Nanobody design against a DUF3006 domain-containing protein from Halobacteria

Target sequence, possibly one domain of the full protein: MTTHVYTGVVDRIVDDTTAVILLERNGTTIEQLDVPKETLPTDGQHEGAVFEITVRFAIESMEYLPETEVDRKQAAQDRLDGLSKRLGESDDDAESTESQ

Starting nanobody (VHH) sequence: QVQLQESGGGLVAAGGSLRLSCAASGNVFAILLMGWYRQAPGKERELVASITLDGRTNYADSVKGRFTISRDNAKNTVYLAMASLKPEDTAVYYCAAFDPFRGRSGLGSEGFYNYWGQGTQVTVSS

Predicted complex (target, then binder):
Amino acid sequence: MTTHVYTGVVDRIVDDTTAVILLERNGTTIEQLDVPKETLPTDGQHEGAVFEITVRFAIESMEYLPETEVDRKQAAQDRLDGLSKRLGESDDDAESTESQ
Amino acid sequence: QVQLQESGGGLVAAGGSLRLSCAASGNVFAILLMGWYRQAPGKERELVASITLDGRTNYADSVKGRFTISRDNAKNTVYLAMASLKPEDTAVYYCAAFDPFRGRSGLGSEGFYNYWGQGTQVTVSS
């Protein structure tokens, strides 16, 4: 079971009952949680409160995707073939390198 | 997926005691709130007790002083110790859990709980 740690910030309290928590990692909001205000630690039941939130994850299922595997291999090969063709045939300069 | 399984219900004489247990199994991310609800025939489901992750409790007035909720966070299990049971405590008792990573199941305070057990019957005879 894998443990992840987030910073949680109370963005707002709705109707004095629901706290909207923004989960942040590396300065980026990655998820929003709506929880009953009373489930928060007593001293942090207000806008702007900051928490360290630790979550444990487990794998629920694992399903093999053979068609996706084939598609990914083909897409990678197509990019390689396209790159070799451009390099071998291109008379253009720097603008071709900007495009993906 | 998460499943809740209640146990410990049954028939008991008035003044007796029972202890209900509810274990959450499956891939549980975080259970922020667990609770016990009950529903008697012809009545609306009502809160009996709830307990937060850090152990703060809330009780219905009708059970204060007689019922005690507790939880074991390592086992994702909630307990309801019921003492001084009365015939009016007769109901199906449901375990409920809230994992905020799974979203809400509906509106209102019951709408936060996104997992519910199948229920266990408690019958208190006079």

The site lay largely on the target's strands, at Thr17, Thr18, Leu23, Glu31, Leu33 to Pro36 and Val55 to Phe57. It also took in the helical residues Glu38 and Thr39 and the loop residues Met1, Leu40 to Thr42, Gln45, Ala58 and Glu60. Numbering runs sequentially along each chain, not by an antibody scheme.

All structures and binding effects here were computed, and however believable, none was measured. The starting nanobody, which had no reliable pose on the target, served as the first lead, and each trial was compared with the current lead.

Trial 1. The swap L107G removed a hydrophobic side chain from the binder's CDR3. With the pose unsettled, Leu107 had no assignable contacts. Predicted affinity was essentially unchanged, and the lead was kept. The glycine variant had no dependable pose either, so nothing suggested that the leucine had been an anchor.

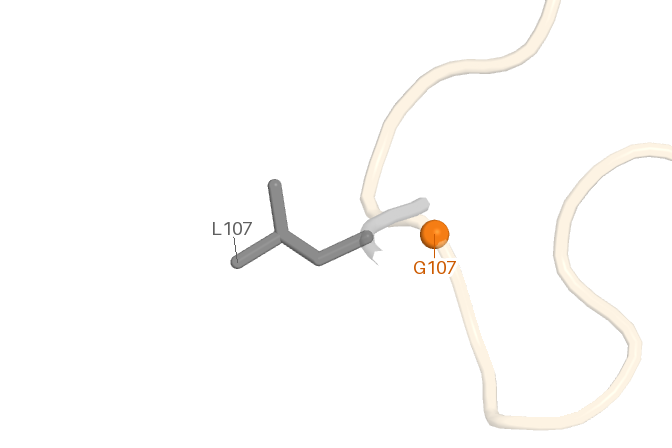
Close-up of L107G, with the old side chain in gray and the new in orange; target residues, blue in these views, are too distant to be drawn here. In every panel, a dashed line is a polar contact in that particular model; only those that persist from model to model count as bonds in the text.

Trial 2. In CDR1, F29M replaced an aromatic ring, whose partners were unknown, with a flexible nonpolar chain. The variant was predicted to bind about as well as the current lead and was not adopted. Its placement remained uncertain, leaving no sign of a preference between the two side chains.

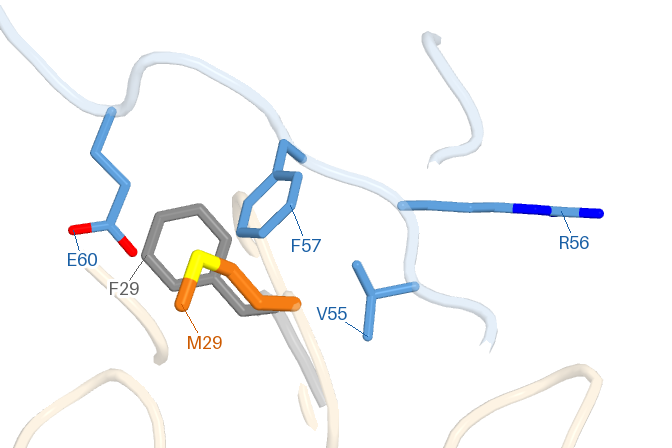
F29M beside target Val55, Arg56, Phe57 and Glu60.

Trial 3. L32I moved a branch point closer to the backbone in CDR1, while F112A removed a ring from CDR3. Neither original residue had established contacts. Together the swaps were expected to reduce affinity, and both were dropped. No reliable pose emerged. Losing aromatic surface was a plausible cost, but the two effects could not be separated.

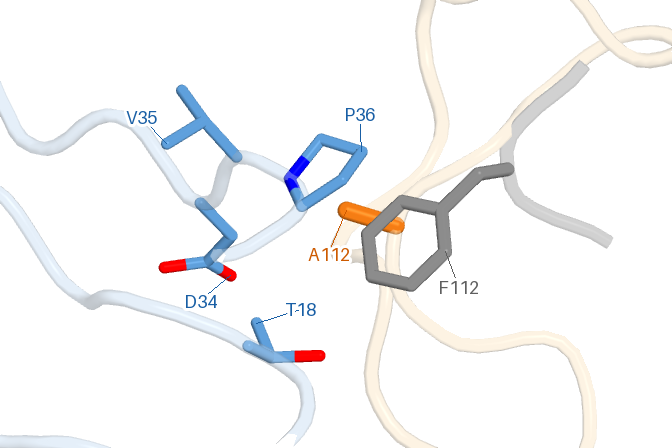
F112A with target Thr18, Asp34, Val35 and Pro36.

Trial 4. P100A exchanged a CDR3 proline, not yet placed against the target, for alanine. This design was predicted to bind worse and was set aside. It also lacked a settled pose. Proline restricts the backbone, so alanine may have loosened a useful loop shape.

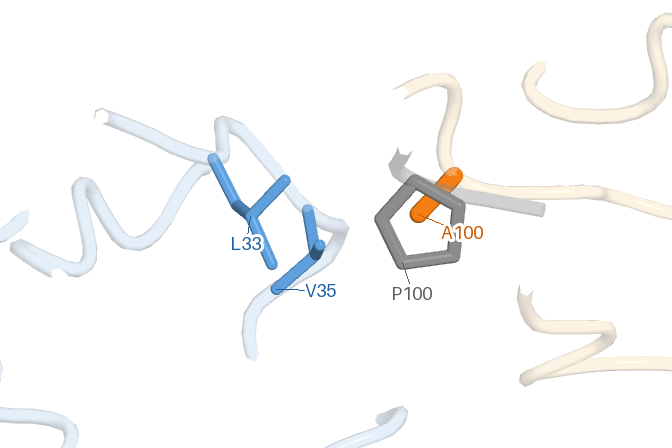
P100A near target Leu33 and Val35.

Trial 5. R102K kept a positive charge in CDR3 but traded guanidinium for an amine. The arginine's partners could not be assigned. No real shift in affinity was predicted, and the current lead stood. Lys102 made no lasting contact with the target, which suggested that it contributed little directly.

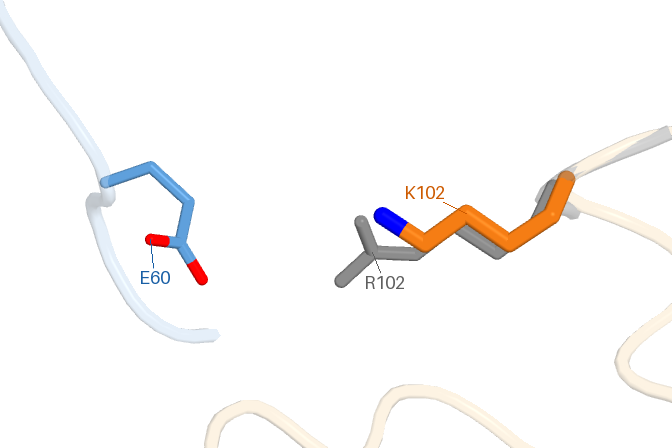
R102K with target Glu60.

Trial 6. P100K put a long, charged side chain in place of the CDR3 proline, whose contacts were still undefined. The swap was expected to reduce affinity and was discarded. The pose stayed unresolved. Since alanine and lysine both fared poorly, loss of the proline ring seemed a likelier cause than the size or charge of its replacement.

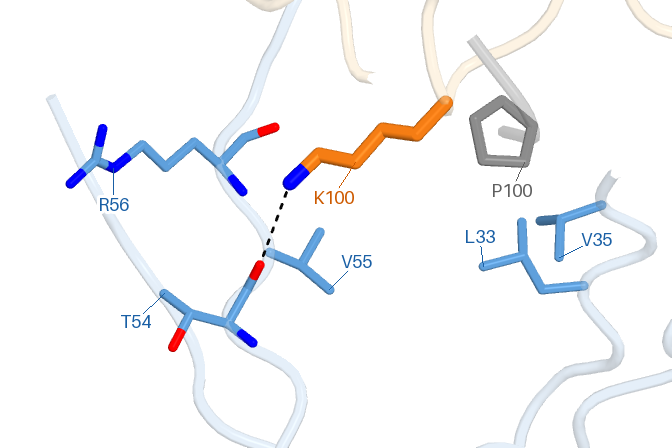
P100K among target Leu33, Val35, Thr54, Val55 and Arg56.

Trial 7. R102W replaced the CDR3 arginine, again without known partners, with a large neutral aromatic. Worse binding was predicted, so arginine stayed. There was no trustworthy pose to explain this. Given the tolerance for lysine, a flexible cation may suit this position near an acid-rich target.

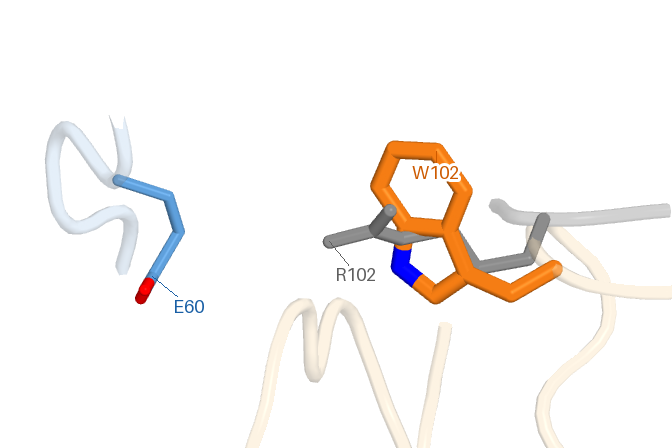
R102W with target Glu60.

Trial 8. In CDR2, T52V turned a hydroxyl into a methyl group while keeping the branched shape. Thr52 had no defined contacts. The swap was expected to enhance affinity, and the variant became the current lead. A pose could now be read, with Val52 resting against target Thr39. Valine probably suited this spot because it could cover the threonine's nonpolar surface without burying a hydroxyl of its own.

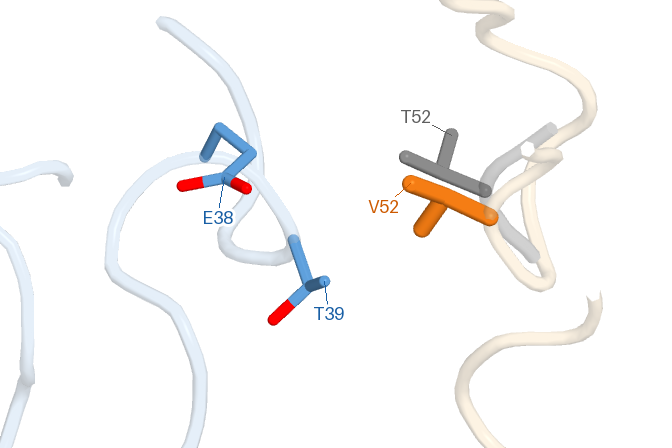
T52V beside target Glu38 and Thr39.

Trial 9. L33M in CDR1 was combined with F101L in CDR3. Binder Leu33 had touched target Thr39, and binder Phe101 had sat on a hydrophobic patch of target Leu23, Leu33 and Val55. The pair was predicted to bind worse and was not kept. The model no longer settled on a pose. Leucine may have covered the patch less fully than the ring, or methionine may have fitted poorly; the trial could not distinguish these.

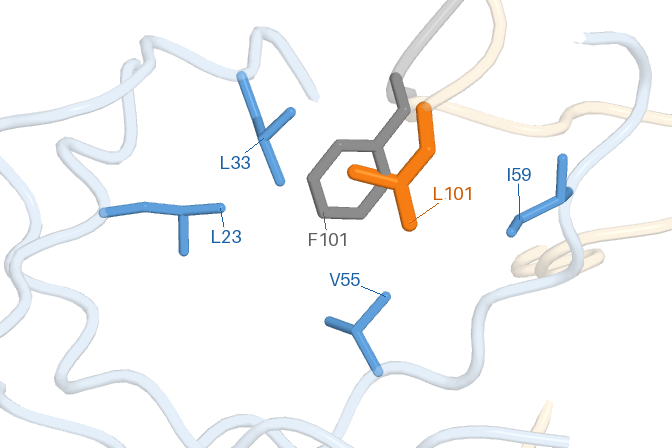
F101L with target Leu23, Leu33, Val55 and Ile59.

Trial 10. L33F enlarged the binder leucine that lay against target Thr39. Affinity was expected to fall, and the current lead was retained. Once more the pose became uncertain. Both variants that altered this leucine had fared worse, hinting that its particular shape mattered beyond being hydrophobic.

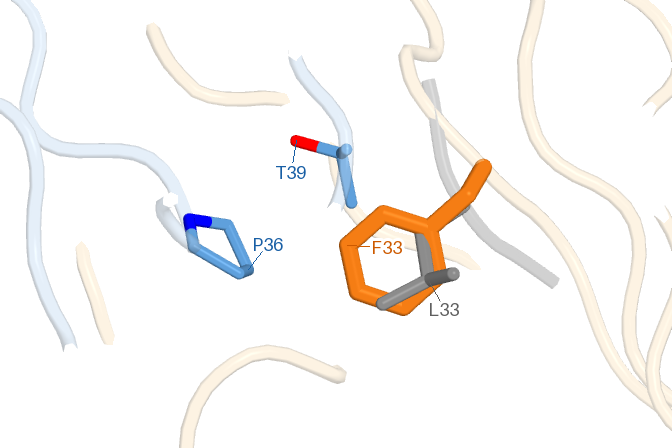
L33F near target Pro36 and Thr39.

Trial 11. A30N added an amide to a CDR1 position where alanine had only grazed target Val55. The variant was predicted to bind better and took over as lead. Asn30 hydrogen-bonded to the backbone of target Arg56. Binder Phe29 gained packing on target Met1, while binder Pro100 lost its contact with target Val35. The short amide probably reached a backbone group in the strand that alanine's methyl could not satisfy.

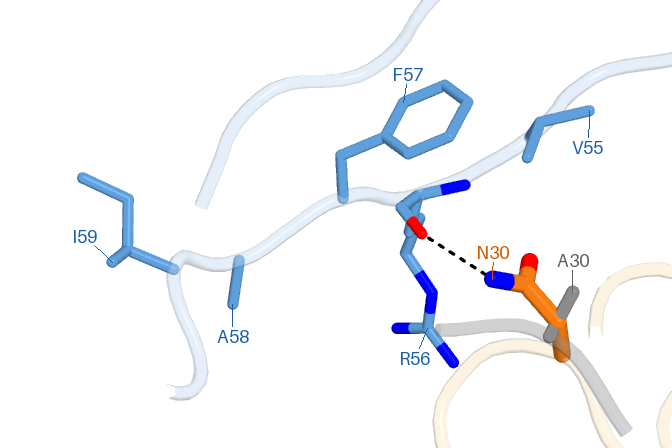
A30N alongside target Val55, Arg56, Phe57, Ala58 and Ile59.

Trial 12. G106Y introduced a bulky aromatic at a CDR3 glycine that had no persistent target contact. It was expected to reduce affinity, and glycine was retained. Tyr106 found no steady partner either, so the contacts did not explain the result. The loop may have needed glycine's backbone freedom.

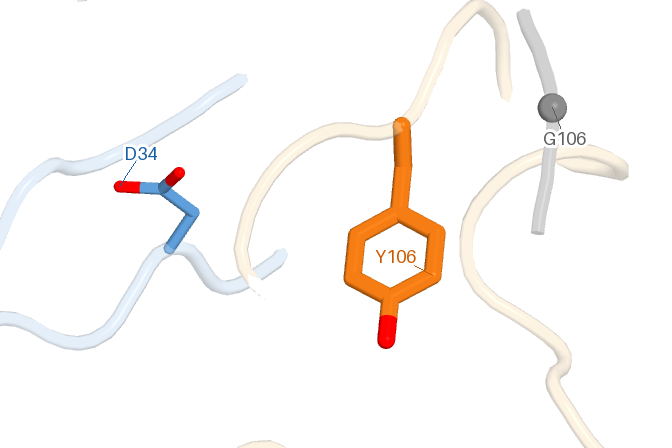
G106Y near target Asp34, with the old binder laid onto the new pose.

Trial 13. G26R and L32I were made together in CDR1. Gly26 had no stable contact, while Leu32 had packed against target Val35 and Thr39. The combination was expected to enhance affinity, and both swaps were carried forward. Arg26 did not engage the target consistently, and Ile32 kept the leucine's partners. Binder Asn30 gained packing on target Arg56. Hydrogen bonds were lost from the binder's Gln1 backbone to target Glu60 and from binder Arg56 to the target's Thr39 backbone. A subtler fit or general charge attraction might have helped, but neither swap could be credited alone.

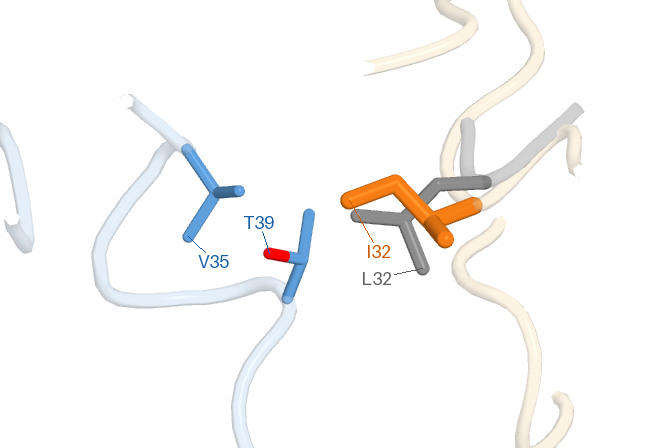
L32I against target Val35 and Thr39.

Trial 14. F112W enlarged the CDR3 ring that lay on target Thr18, Val35 and Pro36. This variant was predicted to bind better and became the current lead. Trp112 preserved those contacts and also reached target Asp34. The broader indole likely covered more of the strand surface, a reading consistent with the poorer result for the pair containing F112A in trial 3.

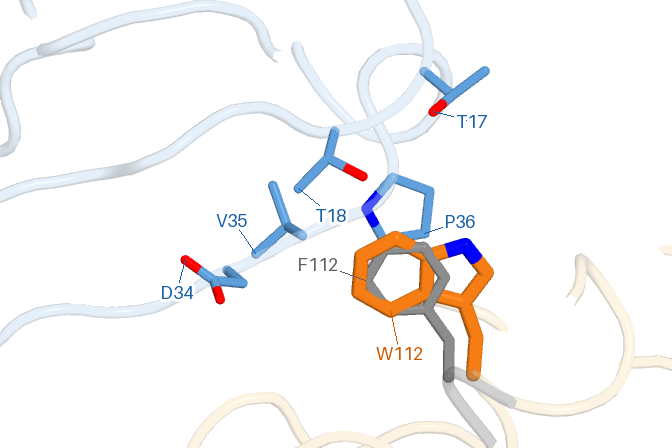
F112W with target Thr17, Thr18, Asp34, Val35 and Pro36.

Trial 15. I32Q put a polar amide where the CDR1 isoleucine had packed on target Val35 and Thr39. The prediction was for worse binding, and isoleucine stayed. Gln32 still touched Thr39 and hydrogen-bonded to its side chain and backbone, but it left Val35. Binder Arg56 regained its bond to the Thr39 backbone, while binder Phe29 came away from target Arg56 and Phe57. The added hydrogen bonds apparently did not repay the lost nonpolar packing and the cost of stripping water from the amide.

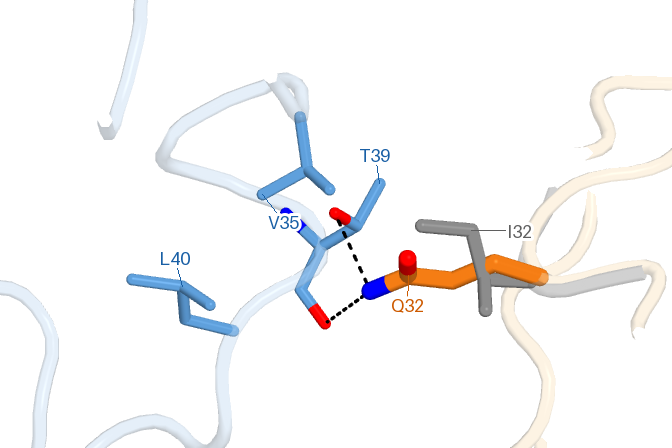
I32Q beside target Val35, Thr39 and Leu40.

Trial 16. N30E lengthened and charged the CDR1 residue that had packed on target Arg56 and hydrogen-bonded to its backbone. The swap was expected to reduce affinity and was rejected. Glu30 kept a backbone hydrogen bond but lost the packing, and no salt bridge to the arginine appeared. Binder Phe29 also left target Met1, Arg56 and Phe57. The shorter, neutral asparagine probably fitted more closely against the strand.

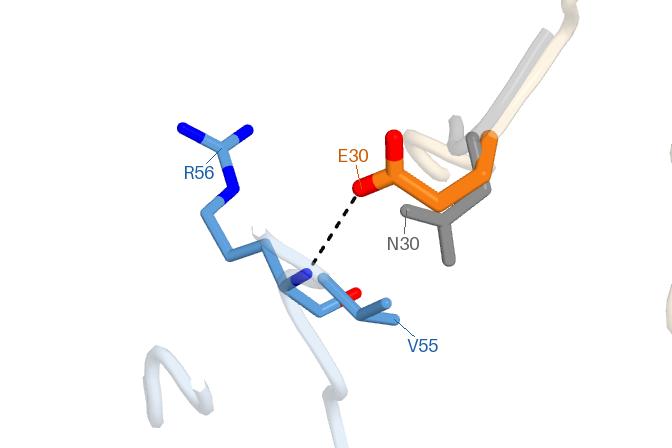
N30E with target Val55 and Arg56.

Trial 17. F29S replaced the CDR1 ring resting on target Met1, Arg56 and Phe57 with a small polar side chain. Predicted binding was about the same, and the current lead remained. Ser29 merely brushed target Arg56, and binder Asn30 lost its packing there. As methionine had also been neutral, the ring seemed to contribute little. Its lost contacts were therefore a doubtful explanation for trials 15 and 16.

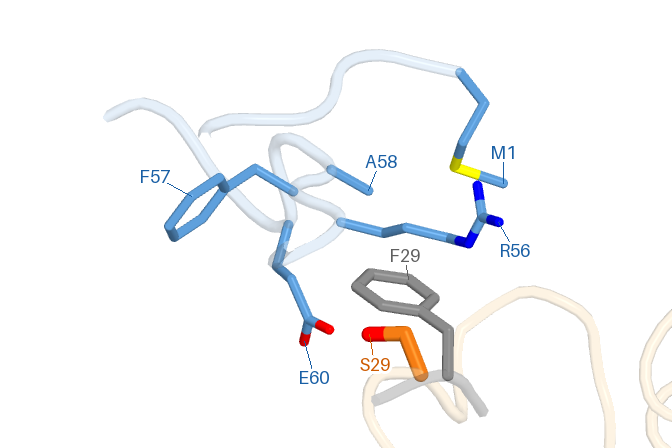
F29S near target Met1, Arg56, Phe57, Ala58 and Glu60.

Trial 18. V52N and R56Q both altered CDR2. Val52 had packed on target Thr39, and binder Arg56 had hydrogen-bonded to the backbone of target Glu38 and Leu40. The variant was predicted to bind worse, and neither swap was kept. Asn52 bonded to the Glu38 backbone instead of packing on Thr39, and Gln56 bonded to target Thr42. Giving up the nonpolar contact, the arginine's backbone bonds, or both could have been responsible.

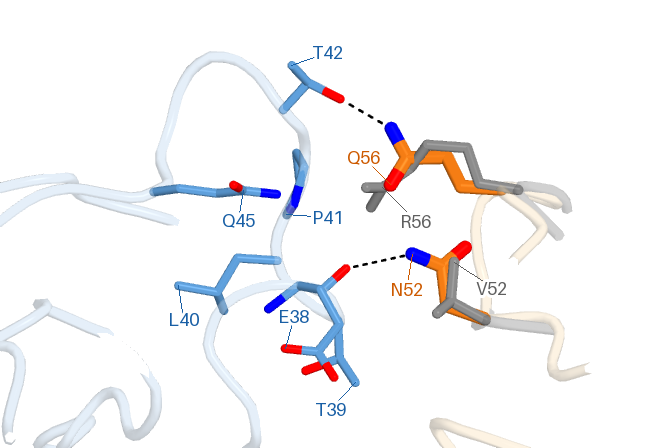
R56Q and V52N with target Glu38, Thr39, Leu40, Pro41, Thr42 and Gln45.

The best design overall was the lead from trial 14, carrying G26R, A30N, L32I, T52V and F112W. It was predicted to bind far better than the start, although its modelled interface was only moderately confident.

Final sequence: QVQLQESGGGLVAAGGSLRLSCAASRNVFNIILMGWYRQAPGKERELVASIVLDGRTNYADSVKGRFTISRDNAKNTVYLAMASLKPEDTAVYYCAAFDPFRGRSGLGSEGWYNYWGQGTQVTVSS

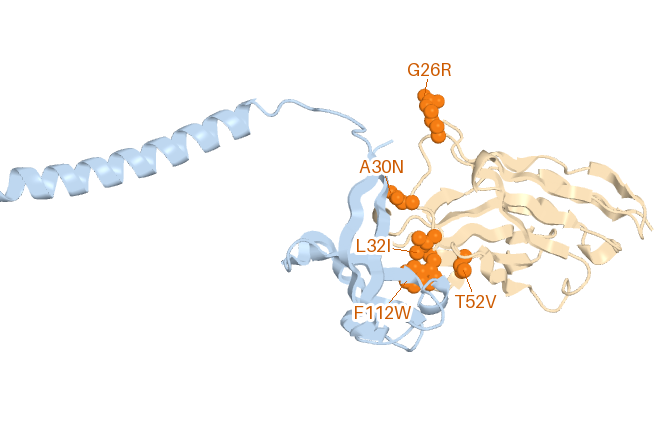
The whole final complex, with the target in pale blue, the binder in pale orange and side chains that differ from the start as orange spheres.

For this target, the predictions favored nonpolar packing supported by hydrogen bonds to the target's backbone. Binder Ile32, Leu33 and Val52 gathered around target Thr39, where branched aliphatic side chains were preferred. In CDR3, tryptophan was favored at 112, covering target Thr18 and Asp34 to Pro36. Binder Phe101 lay on target Leu23, Leu33 and Val55, binder Pro100 on target Leu33 and Val35, and the untested binder Phe98 on target Val35 and Pro36. The polar anchors were a short neutral amide at binder position 30, facing the target's Arg56 backbone, and binder Arg56, reaching the backbone of target Glu38 and Leu40. Support for Phe101 and binder Arg56 came only from their contacts and from paired swaps.

Binder position 29 was tolerant, as was 107 in the starting design. The predictions argued against replacing Pro100, placing large aromatics at 33, 102 or 106, putting glutamate at 30, and trading nonpolar packing around target Val35 and Thr39 for polar groups, even ones that formed new hydrogen bonds.